User: The target is an NAD(P)-binding domain-containing protein from the Terrabacteria group.

Target sequence: MDVVVFGAAGPTGRLICRDALVAGHRVRAVSRRSDPLGLPGSAQLVQVRADAVSGAGVAAAIDGADAVLSVLGSAYQRGEVTVYSAGVRAMVEAMRAGAGGRRLVVVSSGLTYPPPPTNWFADHLLFPFLRGVLGRTLYADMRRMEEYLRACDDIEWTIMRPGRLFDRDEASEYRLDPDHPTQGYTSRVDLAAAMLAELGPAAHVHSAVAPTTNR

Starting minibinder: PSAESIRLFEELLVIADEAVDRGGGPNAADWKRINKKFAQIKAAVRKHGDSLVIVDDLQFLIEVLTFRR

The two are predicted to dock like this:
């Protein structure tokens, strides 16, 4: 397939690009700058510059592609965060305008909406602080993204809600929990694998799912 | 959980909030404060026999502050 990866220079984006090339896909690796991917050169890999917030270059990046995988993100900040909602709108508009497919997989968070109970410190201190203080504007923008997508019946969207992100070398036999991560850690390798698997026959179209790393 | 562990965790959250308020994530001085507080929380958890699950919460906060996607 022709696959567009937004946030390709980030840690998860590099893994998606690597795994997509191994699976035989043609990859359009999108970033705002021509940051190195740390991948061997390939005739199946092209780097593309686009700015998802402004929309500059997004239509050209997506035109004719079969699918879009987005791992765009923002730092936690006091000021308004718009990368999630503005980015997804630009991607959807580009998909609607183009001749390609309409498969879209995006990354939200297990904290975008109130999570189920887990432990006392998380429930009473950490998660209220992250959702209400540190990440207030970030999670508000993720909610705008999810609400926008849920109104897009013509887009084959899947929303990934990972748990606590961490790095490991190898993929696990991760599971996909419906809606929220349970006891949830998500390795970036497993998140990349779960997103890429959504291009296959076991797709979760019009659903939110939570990849959870085994161990 | 013990009152000391709760207070120390709350103090860590204030340090994290101040670091984010400056933009660009924690600087070297911020990381020195964060690491010191993390050590104090681990010591309080051992002293009071609190659940070790708090260590996972602390590690998650550090990952959030490092800003990796």
């Amino acid at each position: 397939m022709d696959v567009v990866v937004f946030g390709a220079a980030g840690p998860t984006g590099r893994l998606i690009c690597r795994d997509a090339l191994v699976a035989g896909h043609r990859v359009r690796a999108v970033s705002r700058r021509s940051d190195p991917l740390g991948l061997p050169g390939s005739a199946q890999l092209v780097q593309v510059r686009a700015d998802a917030v402004s929309g500059a270059g997004v239509a050209a990046a997506i035109d004719g592609a079969d699918a879009v995988l987005s791992v765009l993100g923002s730092a936690y900040q006091r000021g308004e965060v718009t990368v999630y909602s503005a980015g997804v709108r630009a991607m959807v508009e580009a998909m609607r305008a183009g001749a390609g497919g309409r498969r879209l997989v995006v990354v939200s968070s297990g904290l975008t909406y109130p999570p189920p109970p887990t432990n006392w410190f998380a429930d009473h201190l950490l998660f209220p602080f992250l959702r209400g203080v540190l990440g207030r504007t970030l999670y508000a923008d993720m909610r705008r993204m999810e609400e926008y997508l849920r109104a897009c019946d013509d887009i084959e969207w899947t929303i990934m809600r990972p748990g606590r992100l961490f790095d490991r070398d190898e993929a696990s036999e991760y599971r996909l929990d419906p809606d929220h991560p349970t006891q949830g850690y998500t390795s970036r390798v497993d998140l990349a694998a779960a997103m890429l698997a959504e291009l296959g026959p076991a797709a979760h179209v019009h659903s939110a799912v939570a990849p959870t790393t085994n161990r | 959980p013990s009152a000391e562990s709760i207070r120390l965790f709350e103090e860590l959250l204030v340090i994290a909030d101040e670091a984010v308020d400056r933009g660009g994530g924690p600087n070297a001085a911020d990381w020195k404060r964060i690491n010191k507080k993390f050590a104090q929380i681990k010591a309080a958890v051992r002293k009071h026999g609190d659940s070790l699950v708090i260590v996972d919460d602390l590690q998650f906060l550090i990952e959030v502050l490092t800003f990796r996607r």

All structures and binding outcomes here are computed predictions, not assay results.

The binder's R69 touches target G73 and forms a backbone hydrogen bond with target T12. Would R69L tighten or loosen the grip?

Reply: Tighten it, by prediction. L69 keeps that bond, adds backbone hydrogen bonds to target T12 and R188, and settles against target V71 and V107. Leucine probably suits these nonpolar valines better than a charged arginine does. This mutant becomes the reference, the design to build on and compare against.

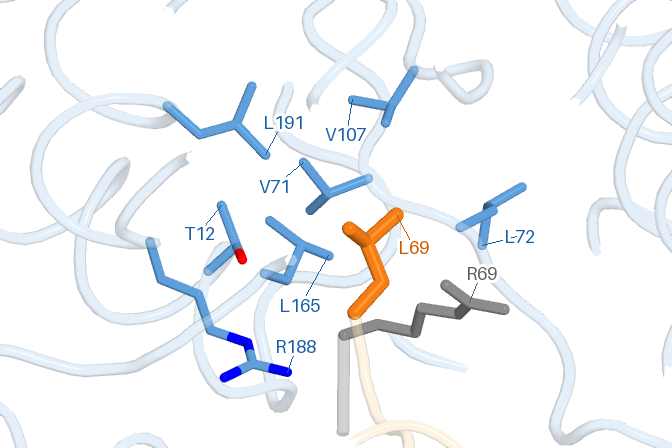
R69L near target T12, V71, V107 and R188, with the old side chain gray, the new one orange and target residues blue. Each close-up shows one of several predicted models, with close polar atoms joined by dashes; the text goes by what most predictions agree on, which may be fewer bonds.

User: Binder D57 forms a salt bridge with target R164, hydrogen-bonds to target N119 and the A122 backbone, and touches A122 and L126. Would D57N bind better or worse than the reference?

Reply: Neither; predicted binding is about the same, so the reference stays. N57 still touches target A122 and L126 but loses the polar bonds. Binder D56 and E63 now pair with target R164, which may offset the missing charge.

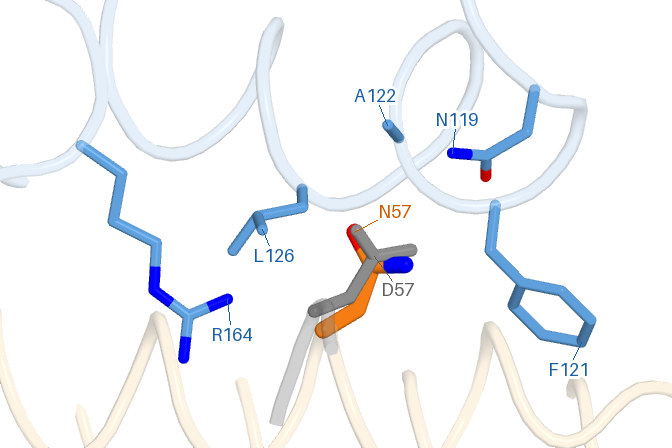
D57N beside target N119, A122, L126 and R164.

User: Should I expect D57E, which lengthens that same partner of target R164, to leave binding intact or change it?

Reply: Expect it to stay intact. E57 retains the salt bridge and the hydrogen bond to target N119, though not the one to A122. There seems to be room for an extra methylene, but no benefit, and the edit is not kept.

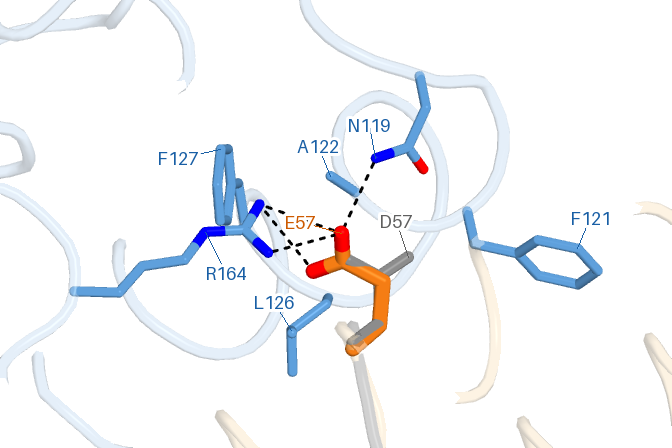
D57E with target N119, A122, L126 and R164.

User: The binder's P1 rests against target W120 and F121. Does P1M improve binding, or is it a liability?

Reply: It's a serious liability in the predictions. M1 touches target F121 but not W120, and binder D57 loses its hydrogen bond to target N119. Proline's compact, rigid ring may fit this aromatic patch in a way flexible methionine cannot.

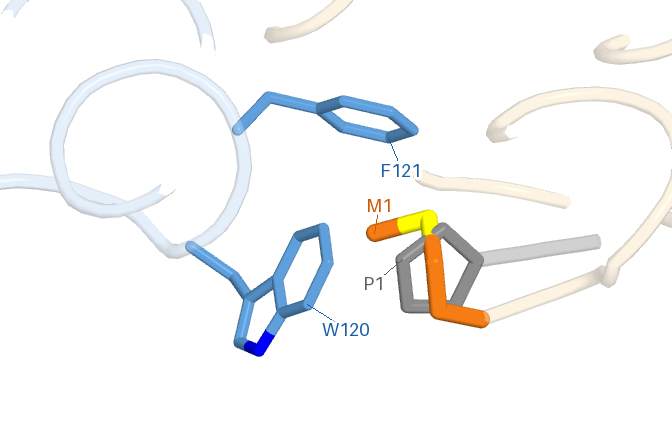
P1M next to target W120 and F121.

User: Binder E10 touches target L125, while binder D57 bonds to target N119, A122 and R164. Classify E10R+D57N as affinity-enhancing, affinity-reducing or neutral.

Reply: Neutral, as modelled, so neither edit is carried forward. R10 still touches target L125, and N57 again gives up its polar bonds as binder D56 and E63 engage target R164. The contact with L125 apparently does not need a negative charge.

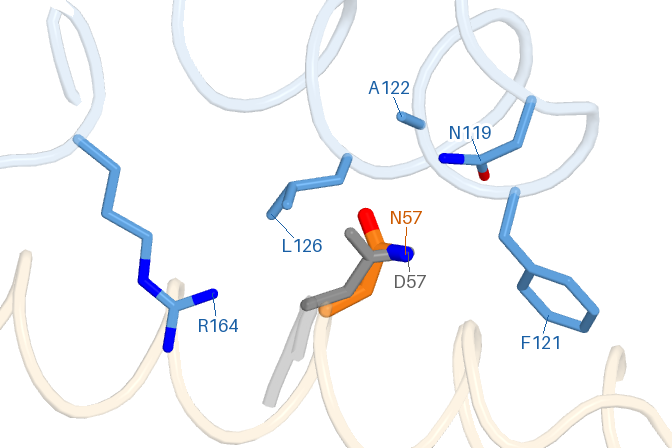
The D57N edit of this pair, near target N119, A122 and R164.

User: Binder E10 and L13 both lie against target L125, and L13 also meets target F129. Would E10K+L13R tighten or loosen the grip?

Reply: The predicted grip tightens. K10 has no stable target contact, R13 lies against target F129, and binder I6 and A16 pick up target L125 and L134, respectively. Arginine can interact favorably with an aromatic ring, which might help, but neither edit can be credited alone. Both join R69L in the reference.

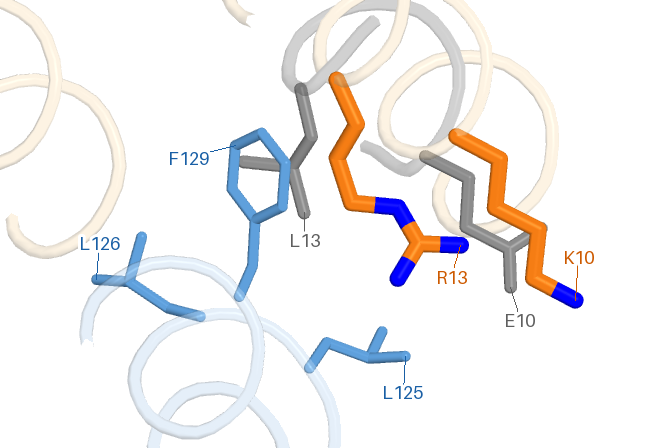
E10K+L13R with target L125, L126 and F129.

User: In this reference, binder V20 contacts target Y76, Q77 and L134. Would V20D bind better or worse?

Reply: Far worse than the reference, by prediction. Of those partners, D20 retains only L134. The likely cost is pressing a carboxylate against a largely nonpolar surface, where it sheds water without gaining a charged partner.

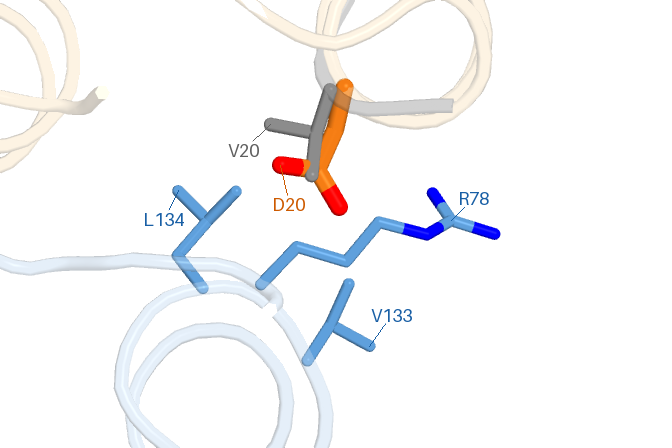
V20D near target R78, V133 and L134, with the old binder overlaid on the new pose.

User: Binder F67 lies along target G73, S74 and A75. Should I expect F67L to leave binding intact or change it?

Reply: Expect a change for the worse. L67 reaches only A75 of that target loop. A broad, flat ring probably covers these small residues better than a branched leucine does.

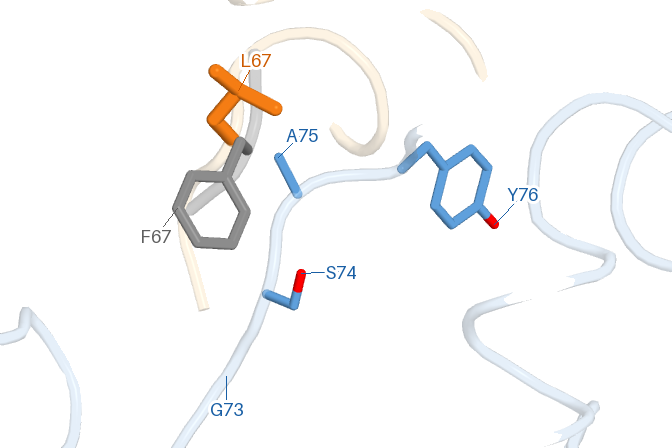
F67L beside target G73, S74, A75 and Y76.

User: Binder D57 now touches target F121 and L126 and bonds to N119 and R164. Does D57N improve binding in this background, or is it a liability?

Reply: Neither; it's predicted to be neutral, and D57 stays. N57 keeps both nonpolar contacts and trades its former bonds for a hydrogen bond to the target's A122 backbone. Binder D56 pairs with target R164, so the charge at binder position 57 again looks dispensable.

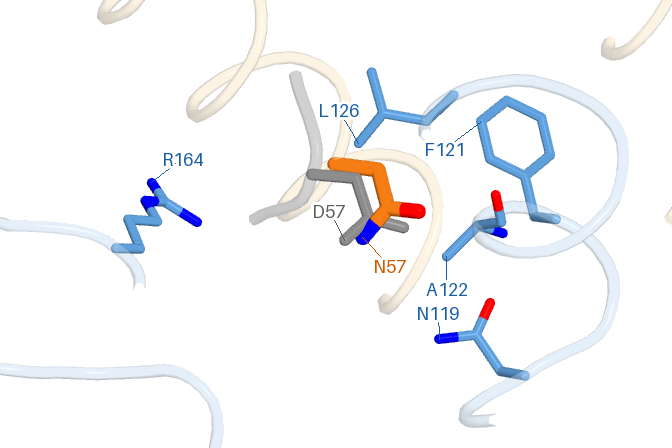
D57N among target N119, F121, A122, L126 and R164.

User: Binder F60 nestles among target L111, F127, L130 and R164, and binder F67 covers target G73 through A75. Is F60H+F67L affinity-enhancing, affinity-reducing or neutral?

Reply: Affinity-reducing, as computed. H60 touches target L126 and R164, L67 moves to target R188, and binder D57 loses its salt bridge. Histidine may be too polar for the hydrophobic cluster, but F67L is already unfavorable alone, so the share due to F60H is unclear.

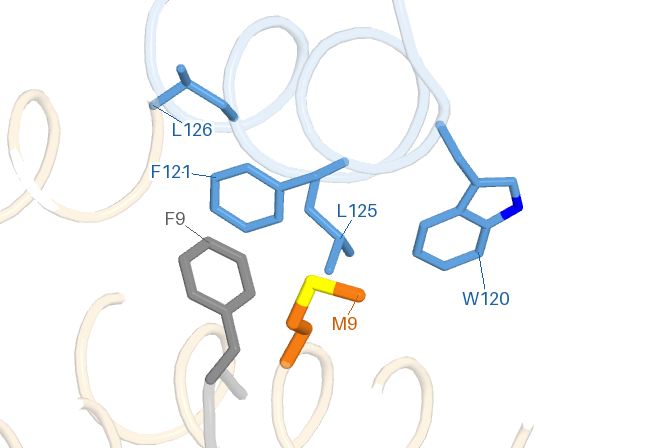
F9M beside target W120, F121, L125 and L126.

User: That skips F9M, which precedes the F60H+F67L mutant and shares its reference. Binder F9 contacts target F121, L125 and L126. How does F9M classify?

Reply: Strongly affinity-reducing, by prediction. M9 touches target W120 and F121 but loses both leucines, and the binder shifts its pose. The phenyl ring probably anchors the first helix on this hydrophobic surface. Neither F9M nor F60H+F67L is carried forward.

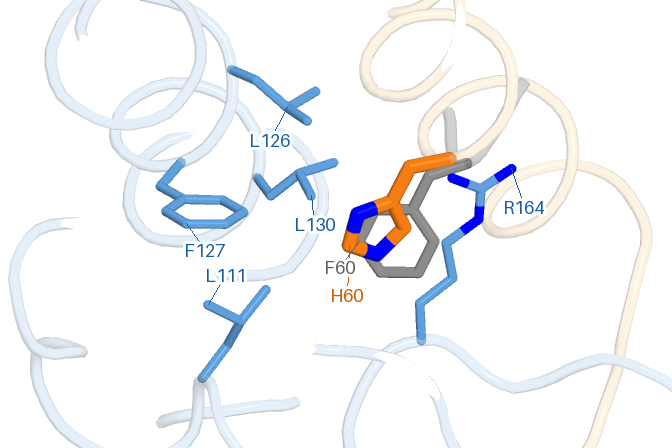
F60H among target L111, L126, F127, L130 and R164.

User: D57W replaces the binder aspartate that bonds to target N119 and R164. Would it bind better or worse than the reference?

Reply: Worse, the predictions say. W57 contacts target F121, A122, L126 and F127 but makes neither bond, while binder V53 and F60 lose target N119 and L111, respectively. Since uncharged asparagine is tolerated here, bulk that disturbs the neighbors is a likelier cause than lost charge.

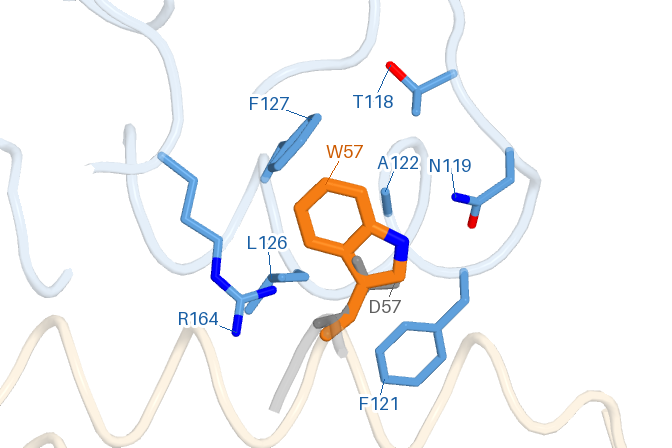
D57W near target N119, F121, A122, L126, F127 and R164.

User: Should I expect F60W, which enlarges the binder ring lying against target L111, F127, L130 and R164, to leave binding intact or change it?

Reply: Change it for the worse, as modelled. W60 holds on to target F127 and R164 but loses both leucines, and binder D57 loses its salt bridge. The larger ring probably cannot seat itself as phenylalanine does.

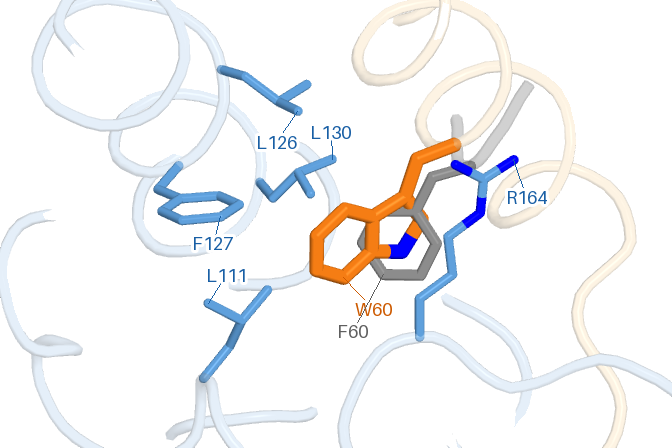
F60W with target L111, F127, L130 and R164.

User: Binder V53 touches target N119, and binder D57 bonds to target N119 and R164. Does V53N+D57S improve binding, or is it a liability?

Reply: Neither; the pair is computed to be neutral and is not kept. N53 still meets target N119. S57 touches target F121 and L126 without the old bonds, while binder R13 and D56 gain hydrogen bonds to target L125 and R164, respectively. This suggests a small polar residue is enough at binder position 57.

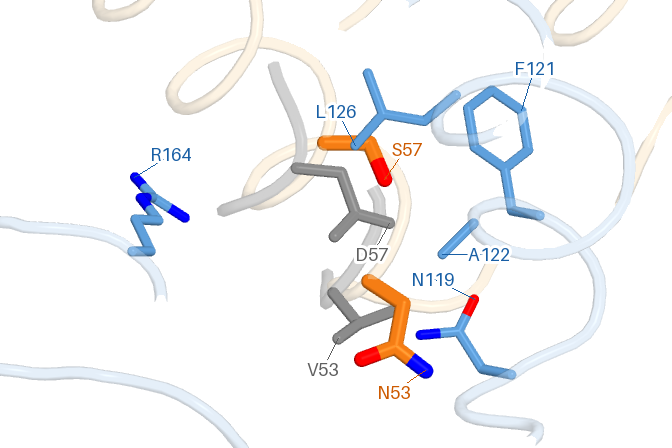
V53N+D57S near target N119, F121, L126 and R164.

User: Binder L65 only grazes target L134. Classify L65K as affinity-enhancing, affinity-reducing or neutral.

Reply: Sharply affinity-reducing, by prediction. The mutant has no reliable modelled placement on the target, so contacts cannot explain the result. Leucine may support the binder's own fold, or lysine may bring a charge too near a nonpolar surface.

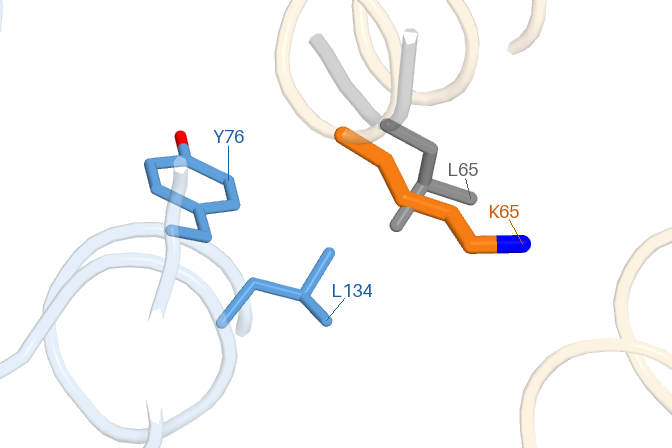
L65K near target Y76 and L134.

User: Binder L58 leans on target F121. Would L58A tighten or loosen the grip?

Reply: Tighten it, as predicted. A58 makes no lasting target contact, but binder P1 regains target F121, and binder R13 and D57 hydrogen-bond to the backbones of target L125 and A122, respectively. Binder A16 loses target F129 and L134, and D57 loses its bond to target N119. The smaller side chain may let its neighbors settle better, though these mixed changes give no clear explanation. L58A joins the reference.

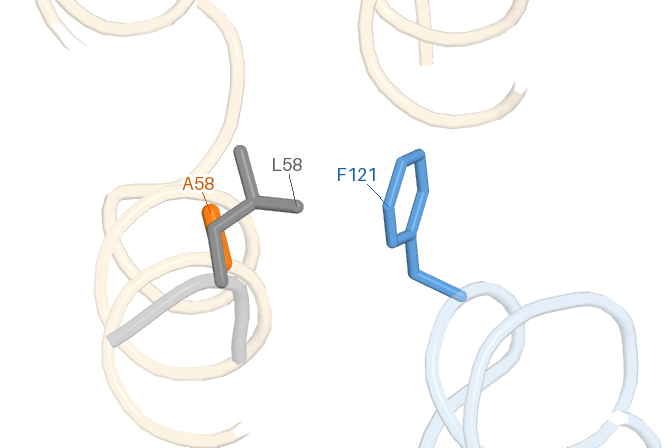
L58A beside target F121.

User: Which design comes out best overall?

Reply: E10K+L13R+L58A+R69L, which is predicted to bind far better than the start and has a confidently modelled interface.

Its sequence: PSAESIRLFKELRVIADEAVDRGGGPNAADWKRINKKFAQIKAAVRKHGDSLVIVDDAQFLIEVLTFRL

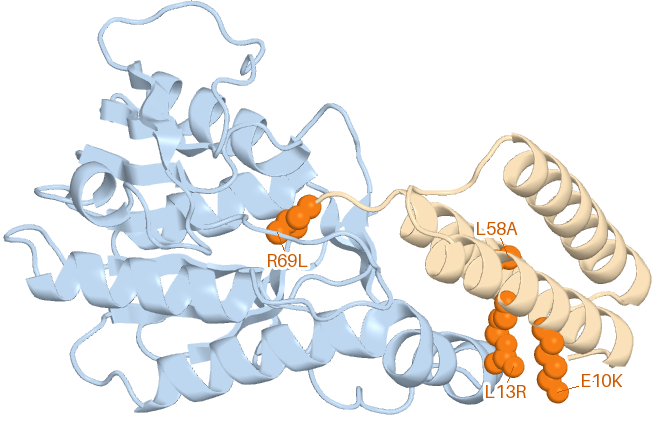
The whole final complex, with the target pale blue, the binder pale orange and the side chains that differ from the start as orange spheres.

User: What does this target want from a binder?

Reply: The predictions favor well-fitted nonpolar side chains. On the binder, that means P1 against target W120 and F121, F9 against target F121, L125 and L126, and V20 beside target L134. They also favor binder F60 near target L130 and R164, F67 along the target loop around Y76, and L69 against target V71 and V107, with its backbone bonded to target T12 and R188.

Among polar residues, binder K10 and R13 are favored as a pair, with R13 on target F129. Binder D17 and D21 form salt bridges with target R78, though no edit probes their value. Binder position 57 accepts aspartate, glutamate, asparagine or, alongside V53N, serine, and position 58 does better with alanine than leucine.

The predictions argue most strongly against the charges introduced by V20D and L65K, and against methionine at binder positions 1 and 9. They also disfavor leucine at 67 and tryptophan at 57 or 60, so fit appears to matter more than hydrophobic bulk.